# Side-chain swaps in an antibody Fv against a MarR family regulator

The surface this antibody covers is mostly helix and loop, with a short stretch of strand alongside. It mixes exposed arginines and acidic side chains with small nonpolar patches. The target is a MarR family transcriptional regulator, possibly one domain of the full protein.

Target sequence: MNNETVSAEPQDGRDPFDDTLHRVLRLANHLNAPFATYLAHGYDISINEFRLLMLIGRHPRCASHELAEITGVNPMSISRAVAALQKHGRVTAARDPANKKRKPLVLTPEGERLYHAMRPQVDKVATYLVSRLGAEEVETLNRYLDVLVDTLQATDEEGQSLFLSFTRPE

Starting Fv: VH: EVQLLESGGGLVQPGGSLRLSCAVSGIRIRYYAMNWVRQAPGKGLEWIGIIEIFGSADYATWAKGRFTISRDNSKNTVYLQMNSLRAEDTAVYYCARNGYGGSSYNHLDLWGQGTLVTVSS VL: DIQMTQSPSSVSASVGDRVTITCQSSPSLYISYVSWYQQKPGKAPKLLIYETSKLQSGVPSRFSGSGSGTDFTLTISSLQPEDFATYYCGGYDAAEGYFTFGGGTKVEIK

The two are predicted to dock like this:
């Protein structure tokens, strides 16, 4: 008799840390392609432009290299998306008087129009994603996610990635 | 629970300098832009400036040159350096977090208690 | 810099009244977003409304915001005793990186 008040036990051979990595990658995949493609087609904007438009809208006055750090995305891909957004009149470089070499990115009026047109759907997805969690659970989850990102970004005293050093093939 | 706690206020003479601190607990400030706002006694709120997550800052026009905002993510702390202080700088000084997940544009969703700075001979 | 002209500077009202506060930006904001704050004596300000009309978590639904272009409004649909406070609007210009508050509106017991 399999009166299942108990989950299948044991889940032999599963390392809970491997489970975490797999779950994060699976979550990212489920979020990434279908949602972004749907919105991009609806507003005649490429997927890469959509992602970066939403990122710049959320973090105005960040430079391209800072956006690459936030996202973990290849800097060349960020540069191409920025160039495309600039070509289409959606993004422009603002002035940074404190560092004239830094090029903070902001949305143009057209970029702002697109951002605000798409934001309600993005907000619905964000709300739905955590809709089965309580506020305290969401807060705890975000804290744990921050720790994981910090771990990946950790460096030694010489600025070398601890993640890459630890994981480098022998 | 997230808390912002300003400190370093007090009495300072005109022409003097003072550094305020905003110690943050419950979140890591590296993911948030942070603001300073002041309020003179009996007066309204006055935005001083913002420091972005990567350390660049923007200021109200009246604050440029005299006030500098900095952050130390390892200490989870934001600073306001005030130089060449004047009597009109007497105010309560607040730090405030820029809201995450809301507008890309500055909205101050969490505030500290404030610290009083008095500039008087 | 942006100027946020807030009116009235004060209003006398009774519990249950509808209170309307306005804020006007000059020059026009490139993005028509404002935020609204409540402040009680001796306390730090508290965010009520962001992005012109979105209610901050934990804020009662009697508070609402609206507006576009240069004209923005905070409405308290039925004033409660705890709503007697000073209210500020705030506007942001991302191109220049400036934020500014309105002059404030004190809501007082009639």
């Amino acid at each position: 008799m399999n009166n299942e008040t108990v989950s299948a036990e044991p889940q032999d051979g599963r390392d809970p840390f491997d489970d975490t990595l797999h779950r994060v990658l699976r979550l990212a995949n489920h979020l990434n392609a279908p949602f972004a493609t749907y919105l991009a087609h609806g507003y005649d904007i490429s997927i890469n432009e959509f992602r970066l438009l939403m990122l710049i809208g959320r973090h105005p006055r960040c430079a391209s290299h800072e956006l690459a750090e936030i996202t973990g995305v290849n800097p060349m891909s960020i540069s191409r998306a920025v160039a495309a957004l600039q070509k289409h009149g959606r993004v422009t470089a603002a002035r940074d008087p404190a560092n004239k070499k830094r090029k903070p990115l902001v949305l143009t009026p057209e970029g702002e129009r697109l951002y605000h047109a798409m934001r309600p759907q993005v907000d619905k997805v964000a709300t739905y994603l955590v809709s089965r969690l309580g506020a305290e659970e969401v807060e705890t989850l975000n804290r744990y996610l921050d720790v994981l990102v910090d771990t990946l970004q950790a460096t030694d005293e010489e600025g070398q990635s601890l993640f890459l050093s630890f994981t480098r093939p022998e | 629970e997230v808390q912002l706690l300003e400190s370093g206020g007090g009495l300072v003479q005109p022409g003097g300098s003072l550094r305020l601190s905003c110690a943050v607990s419950g979140i890591r400030i590296r993911y948030y832009a942070m603001n300073w706002v002041r309020q003179a006694p009996g007066k309204g709120l006055e935005w001083i400036g913002i420091i972005e997550i990567f350390g660049s800052a923007d200021y109200a026009t009246w604050a440029k040159g005299r006030f500098t905002i900095s952050r130390d993510n390892s200490k989870n702390t934001v600073y306001l350096q005030m130089n060449s202080l004047r009597a009109e700088d007497t105010a309560v000084y607040y730090c405030a977090r820029n809201g995450y997940g809301g507008s890309s544009y500055n909205h101050l969703d969490l505030w500290g208690q404030g610290t009083l700075v008095t500039v008087s001979s | 810099d942006i100027q946020m002209t807030q009116s009235p500077s004060s209003v006398s009202a009774s519990v249950g009244d509808r209170v309307t506060i306005t804020c006007q930006s000059s020059p026009s904001l490139y993005i028509s977003y404002v935020s609204w704050y409540q402040q009680k004596p001796g306390k730090a300000p508290k965010l009520l409304i962001y992005e012109t009309s979105k209610l901050q978590s934990g804020v009662p639904s009697r508070f609402s915001g609206s507006g576009s272009g240069t004209d923005f409004t905070l409405t308290i649909s039925s004033l409660q005793p705890e709503d007697f406070a000073t209210y500020y609007c705030g506007g942001y210009d991302a191109a220049e990186g400036y934020f500014t508050f309105g002059g404030g509106t004190k809501v007082e017991i009639k």

Binder residues carry H: for the heavy chain or L: for the light chain, and target residues have no prefix. Numbering runs sequentially along each chain and follows no antibody scheme. All structures and outcomes here are computed, and none reflects a measured affinity. Each candidate is compared with the incumbent, the best design up to that point.

## H:Gly102Glu

This swap is predicted to destabilize the complex. The glycine, in CDR-H3, only grazes Tyr115 and Arg119, and the glutamate version has no reliable pose. An acid near Arg119 looks reasonable on paper, so the contacts don't explain the loss. The starting design remains the incumbent.

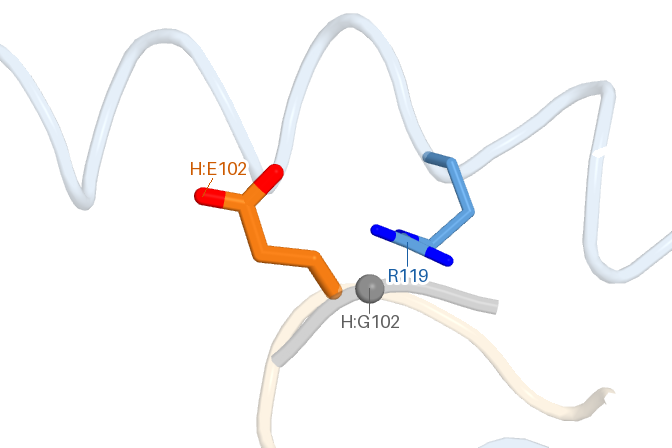
H:Gly102Glu near Arg119, with the old side chain in gray, the new one in orange and target residues in blue. In every panel, a dashed line is a polar contact in that particular model; some don't hold up in repeat predictions, and the text doesn't count them.

## H:Ser56Gly

Glycine here is predicted to destabilize the complex, and the candidate is dropped. The CDR-H2 serine hydrogen-bonds to Arg102, in a target loop. The variant cannot be placed with confidence, but glycine has no hydroxyl to offer and makes the backbone more flexible. Either could contribute.

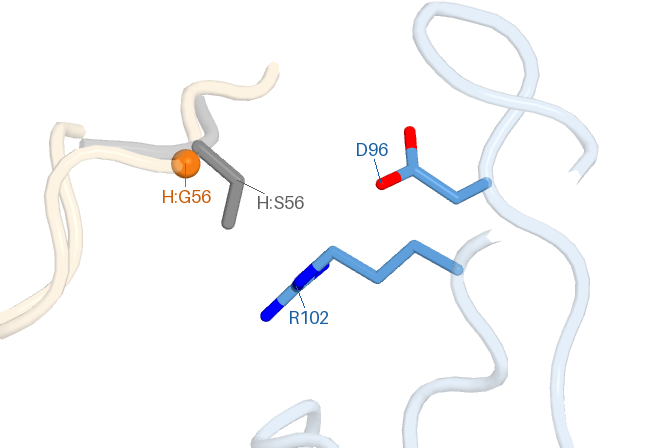
H:Ser56Gly with target residues Asp96 and Arg102.

## H:Gly102Gln

Predicted stability is about unchanged, so the incumbent stays. Glutamine brushes Tyr115 and Arg119 as glycine does, and also His116. Elsewhere, H:Ser104 stops packing on Gly57, and L:Lys54 no longer sits near the like-charged Arg119. Since glutamine is about the size of glutamate, the earlier loss probably has more to do with charge than with bulk.

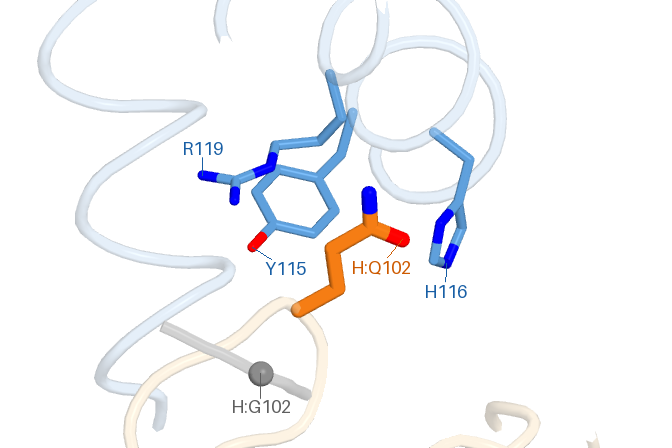
H:Gly102Gln beside Tyr115, His116 and Arg119, with the old binder laid onto the new pose.

## H:Phe54Asn

The prediction is a strongly destabilized complex. In the incumbent, this CDR-H2 ring lies against Cys62, Glu66 and Ile70. Asparagine is smaller and polar, and it likely cannot cover that largely nonpolar patch. No dependable pose emerges, and phenylalanine is kept.

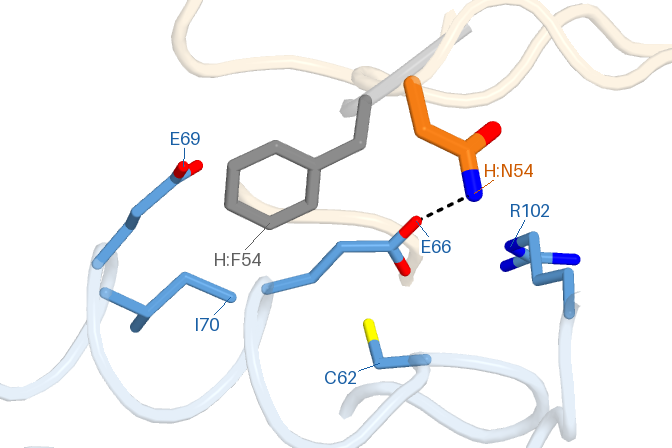
H:Phe54Asn with Cys62, Glu66, Glu69, Ile70 and Arg102.

## H:Asp58Glu

Lengthening this acid is predicted to destabilize the complex. The CDR-H2 aspartate packs against Arg61 and forms a salt bridge with it. Glutamate keeps the charge, yet its pose is uncertain, which suggests that the pairing depends on the reach of the shorter side chain. Aspartate stays.

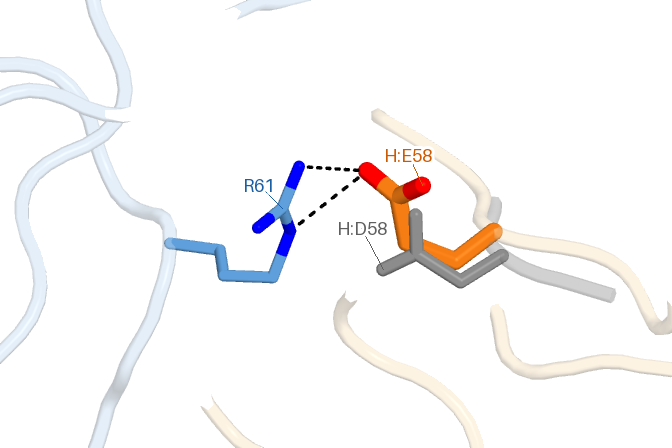
H:Asp58Glu next to Arg61.

## H:Phe54Lys

Lysine is predicted to destabilize the complex severely and is not carried forward. It could in principle pair with Glu66, but the model finds no convincing arrangement. A flexible, charged chain is presumably a poor substitute for a flat ring resting on Cys62 and Ile70.

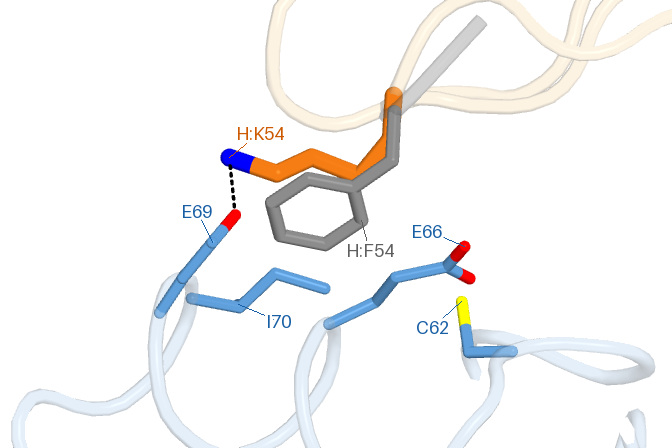
H:Phe54Lys with Cys62, Glu66, Glu69 and Ile70.

## H:Tyr31Glu

This candidate is predicted to destabilize the complex, leaving the incumbent in place. The CDR-H1 tyrosine packs on Asp146, on the helix whose Asp150 pairs with H:Arg28 and H:Arg30. With no trustworthy pose for the variant, repulsion between glutamate and this acidic stretch is a plausible but unconfirmed cause.

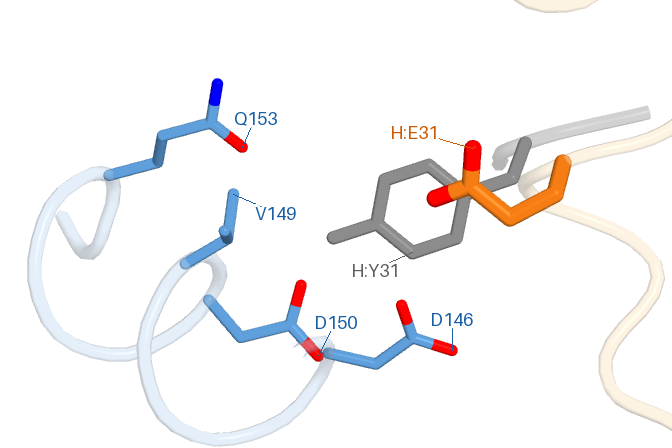
H:Tyr31Glu with Asp146, Val149, Asp150 and Gln153.

## L:Leu29Glu

The swap is predicted to stabilize the complex, and the candidate becomes the incumbent. The CDR-L1 leucine has no consistent contact with the target, and glutamate only just reaches Pro109. Meanwhile, neighboring L:Tyr30 gains packing on Thr92, and L:Lys54 loses its unfavorable proximity to Arg119.

The benefit may be indirect, through a shift in how the light chain sits. The Lys54 change alone is unlikely to explain it, because H:Gly102Gln shows the same change without a gain.

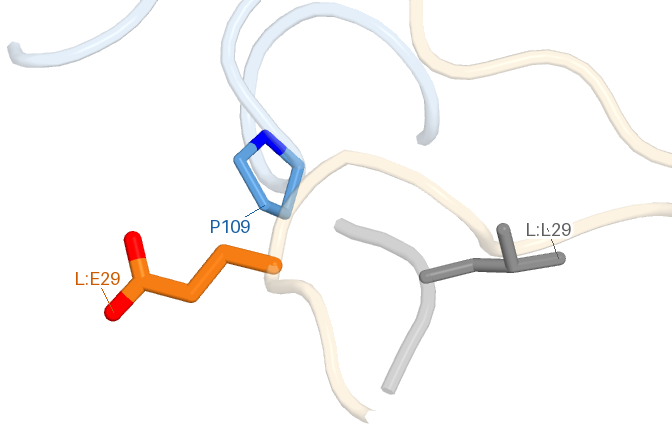
L:Leu29Glu near Pro109, with the old binder laid onto the new pose.

## H:Phe54Gln

On the new incumbent, glutamine is predicted to destabilize the complex sharply, so it is discarded. It reaches farther than asparagine but likewise yields no credible pose. With both amides and lysine faring badly, the simplest inference is that the Cys62, Glu66 and Ile70 patch needs a broad nonpolar partner.

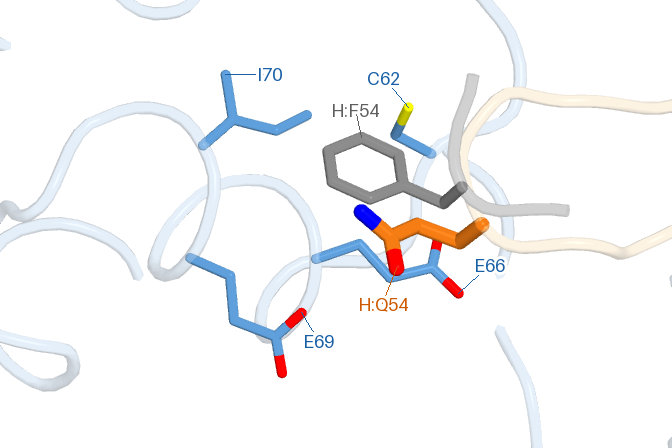
H:Phe54Gln with Cys62, Glu66, Glu69 and Ile70.

## H:Ser56Asp

A large destabilization of the complex is predicted, and serine is retained. In this incumbent the serine makes only glancing contact with Arg61 and Arg102. Those arginines might seem to invite an acid, but the variant's placement is unresolved. Nearby Glu66 could repel it, though the contacts don't settle the matter. Together with the glycine result, this hints at a preference for a small, neutral, polar side chain.

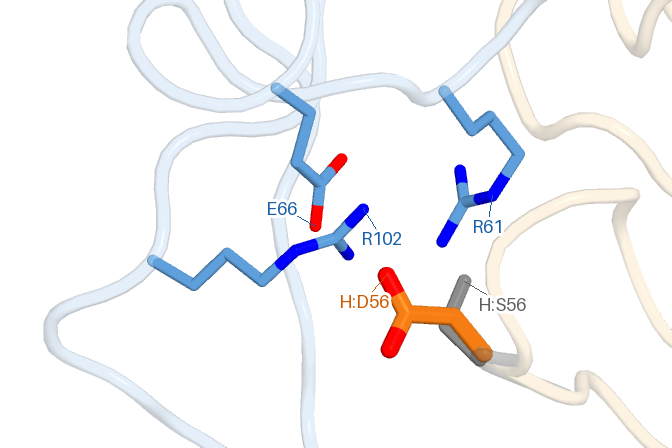
H:Ser56Asp with Arg61, Glu66 and Arg102, the variant laid onto the earlier design's pose.

## H:Tyr31Leu

Leucine is predicted to leave the complex about as stable as before, and the incumbent holds. Tyrosine, which here both packs on Asp146 and hydrogen-bonds to it, gives way to a side chain that merely skims His59. In exchange, H:Ile53 gains packing on Ile70 and H:Phe54 on Glu69. The tyrosine contacts thus appear replaceable, which supports charge as the trouble with glutamate.

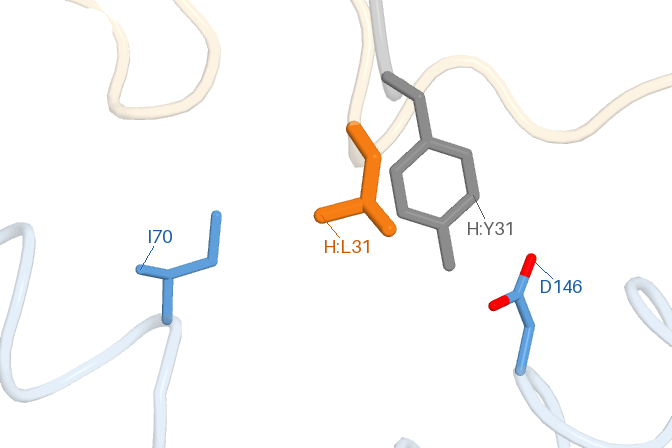
H:Tyr31Leu with Ile70 and Asp146.

## L:Ala94Arg

Arginine is predicted to stabilize the complex, and this candidate takes over as incumbent with L:Glu29 still aboard. The CDR-L3 alanine hydrogen-bonds to Arg61 through its backbone and packs on Val106. Arginine keeps both interactions, then adds a hydrogen bond to the Leu107 backbone and a salt bridge with Glu112. Its length and charged tip probably let it reach partners that a methyl group cannot.

CDR-L1 also engages more closely: L:Glu29 packs on Pro109, L:Tyr30 packs on Val106, and L:Ser32 hydrogen-bonds to Glu112. Packing between L:Glu51 and His116 is lost.

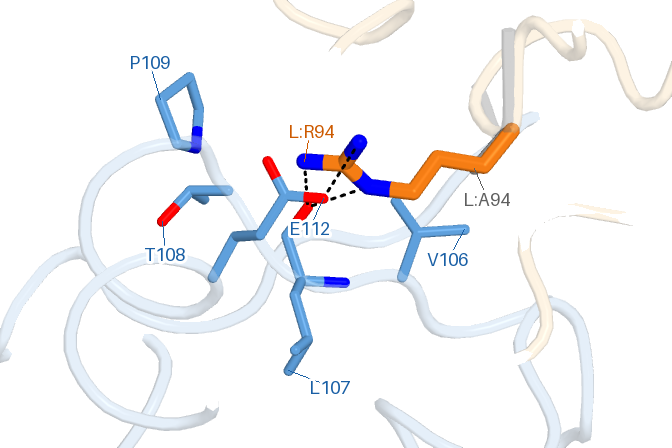
L:Ala94Arg with Val106, Leu107, Thr108, Pro109 and Glu112.

## L:Arg94Tyr

Here the prediction is a heavy loss of complex stability, so arginine stays. Tyrosine cannot form the salt bridge with Glu112, and the variant lacks a well-defined pose. Alanine has no such bridge either and still gives a defined interface, so the rigid ring may also fit poorly beside Val106 and Leu107.

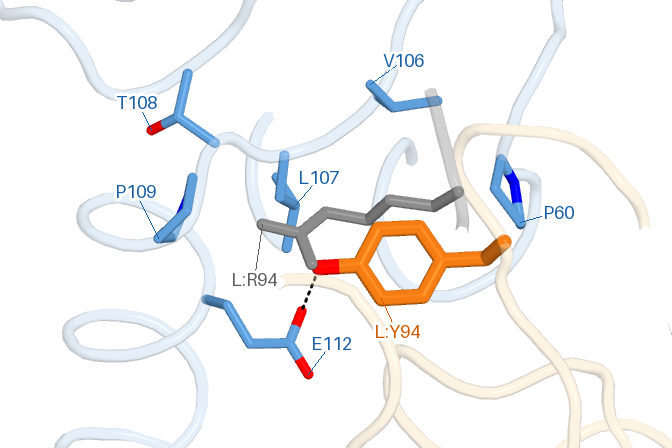
L:Arg94Tyr with Pro60, Val106, Leu107, Thr108, Pro109 and Glu112.

## H:Tyr100Asp

This swap is predicted to stabilize the complex and joins the two light-chain changes in a new incumbent. The CDR-H3 tyrosine packs against Arg58, whereas aspartate forms a salt bridge with it. For this arginine, a complementary charge seems to be worth more than aromatic contact.

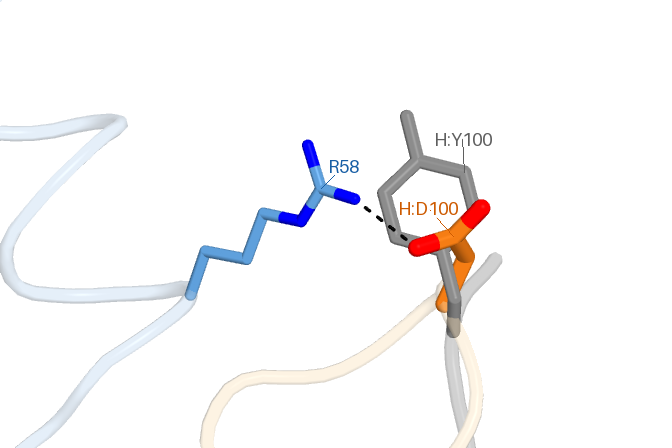
H:Tyr100Asp next to Arg58.

## H:Gly101Glu

The complex is predicted to be neither stabilized nor destabilized, and glycine is kept. Its backbone hydrogen-bonds to Arg119, while glutamate finds no lasting partner. The adjacent H:Asp100 loses its salt bridge with Arg58, but H:Ser104 now packs on that arginine and hydrogen-bonds to its backbone. The gains and losses in CDR-H3 may simply cancel.

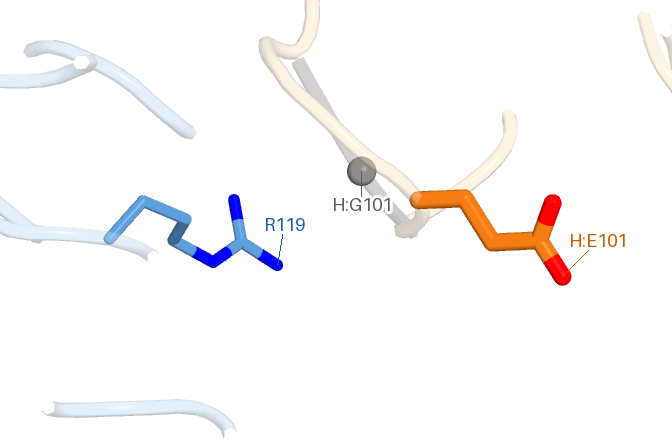
H:Gly101Glu near Arg119.

## The resulting design

The best design overall is L:Leu29Glu + L:Ala94Arg + H:Tyr100Asp. It is predicted to form a much more stable complex than the starting Fv, although confidence in the modelled interface is only moderate and real binding is untested.

Final Fv: VH: EVQLLESGGGLVQPGGSLRLSCAVSGIRIRYYAMNWVRQAPGKGLEWIGIIEIFGSADYATWAKGRFTISRDNSKNTVYLQMNSLRAEDTAVYYCARNGDGGSSYNHLDLWGQGTLVTVSS VL: DIQMTQSPSSVSASVGDRVTITCQSSPSEYISYVSWYQQKPGKAPKLLIYETSKLQSGVPSRFSGSGSGTDFTLTISSLQPEDFATYYCGGYDRAEGYFTFGGGTKVEIK

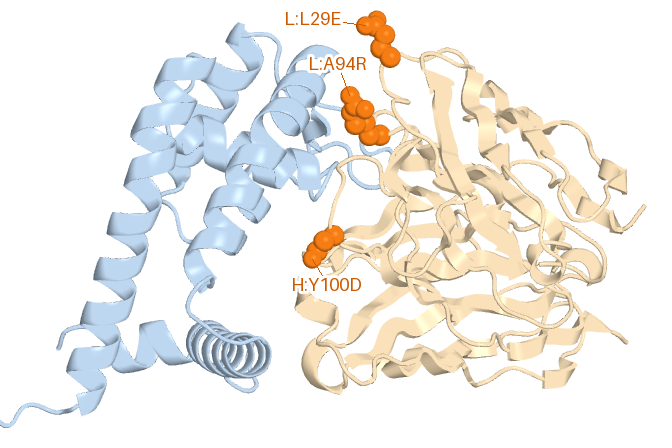
The whole final complex, with the target in pale blue, the binder in pale orange and side chains that differ from the start as orange spheres.

## What this target wants from a binder

The predictions favor keeping CDR-H2 as it is: an aromatic ring at H:54 on Cys62, Glu66 and Ile70, serine at H:56 near Arg102, and a short acid at H:58 for Arg61. They also favor charges with a well-placed partner, namely aspartate at H:100 for Arg58 and arginine at L:94 for Glu112 and the Leu107 backbone. Glutamate is preferred to leucine at L:29, for less clear reasons.

The modelled interface also draws on H:Arg28 and H:Arg30 at Asp150, L:Tyr30 around Val106 and Pro109, and L:Tyr33 at His116, though no candidate tests them. There is some latitude for leucine at H:31, glutamate at H:101 and glutamine at H:102, none of which brings a predicted gain.

The predictions argue against polar or charged replacements at H:54, glycine or aspartate at H:56, tyrosine at L:94, and glutamate at H:31, H:58 or H:102. A nearby target arginine is not enough to justify adding an acid, and the one that pays off beside an arginine makes a direct salt bridge in the model.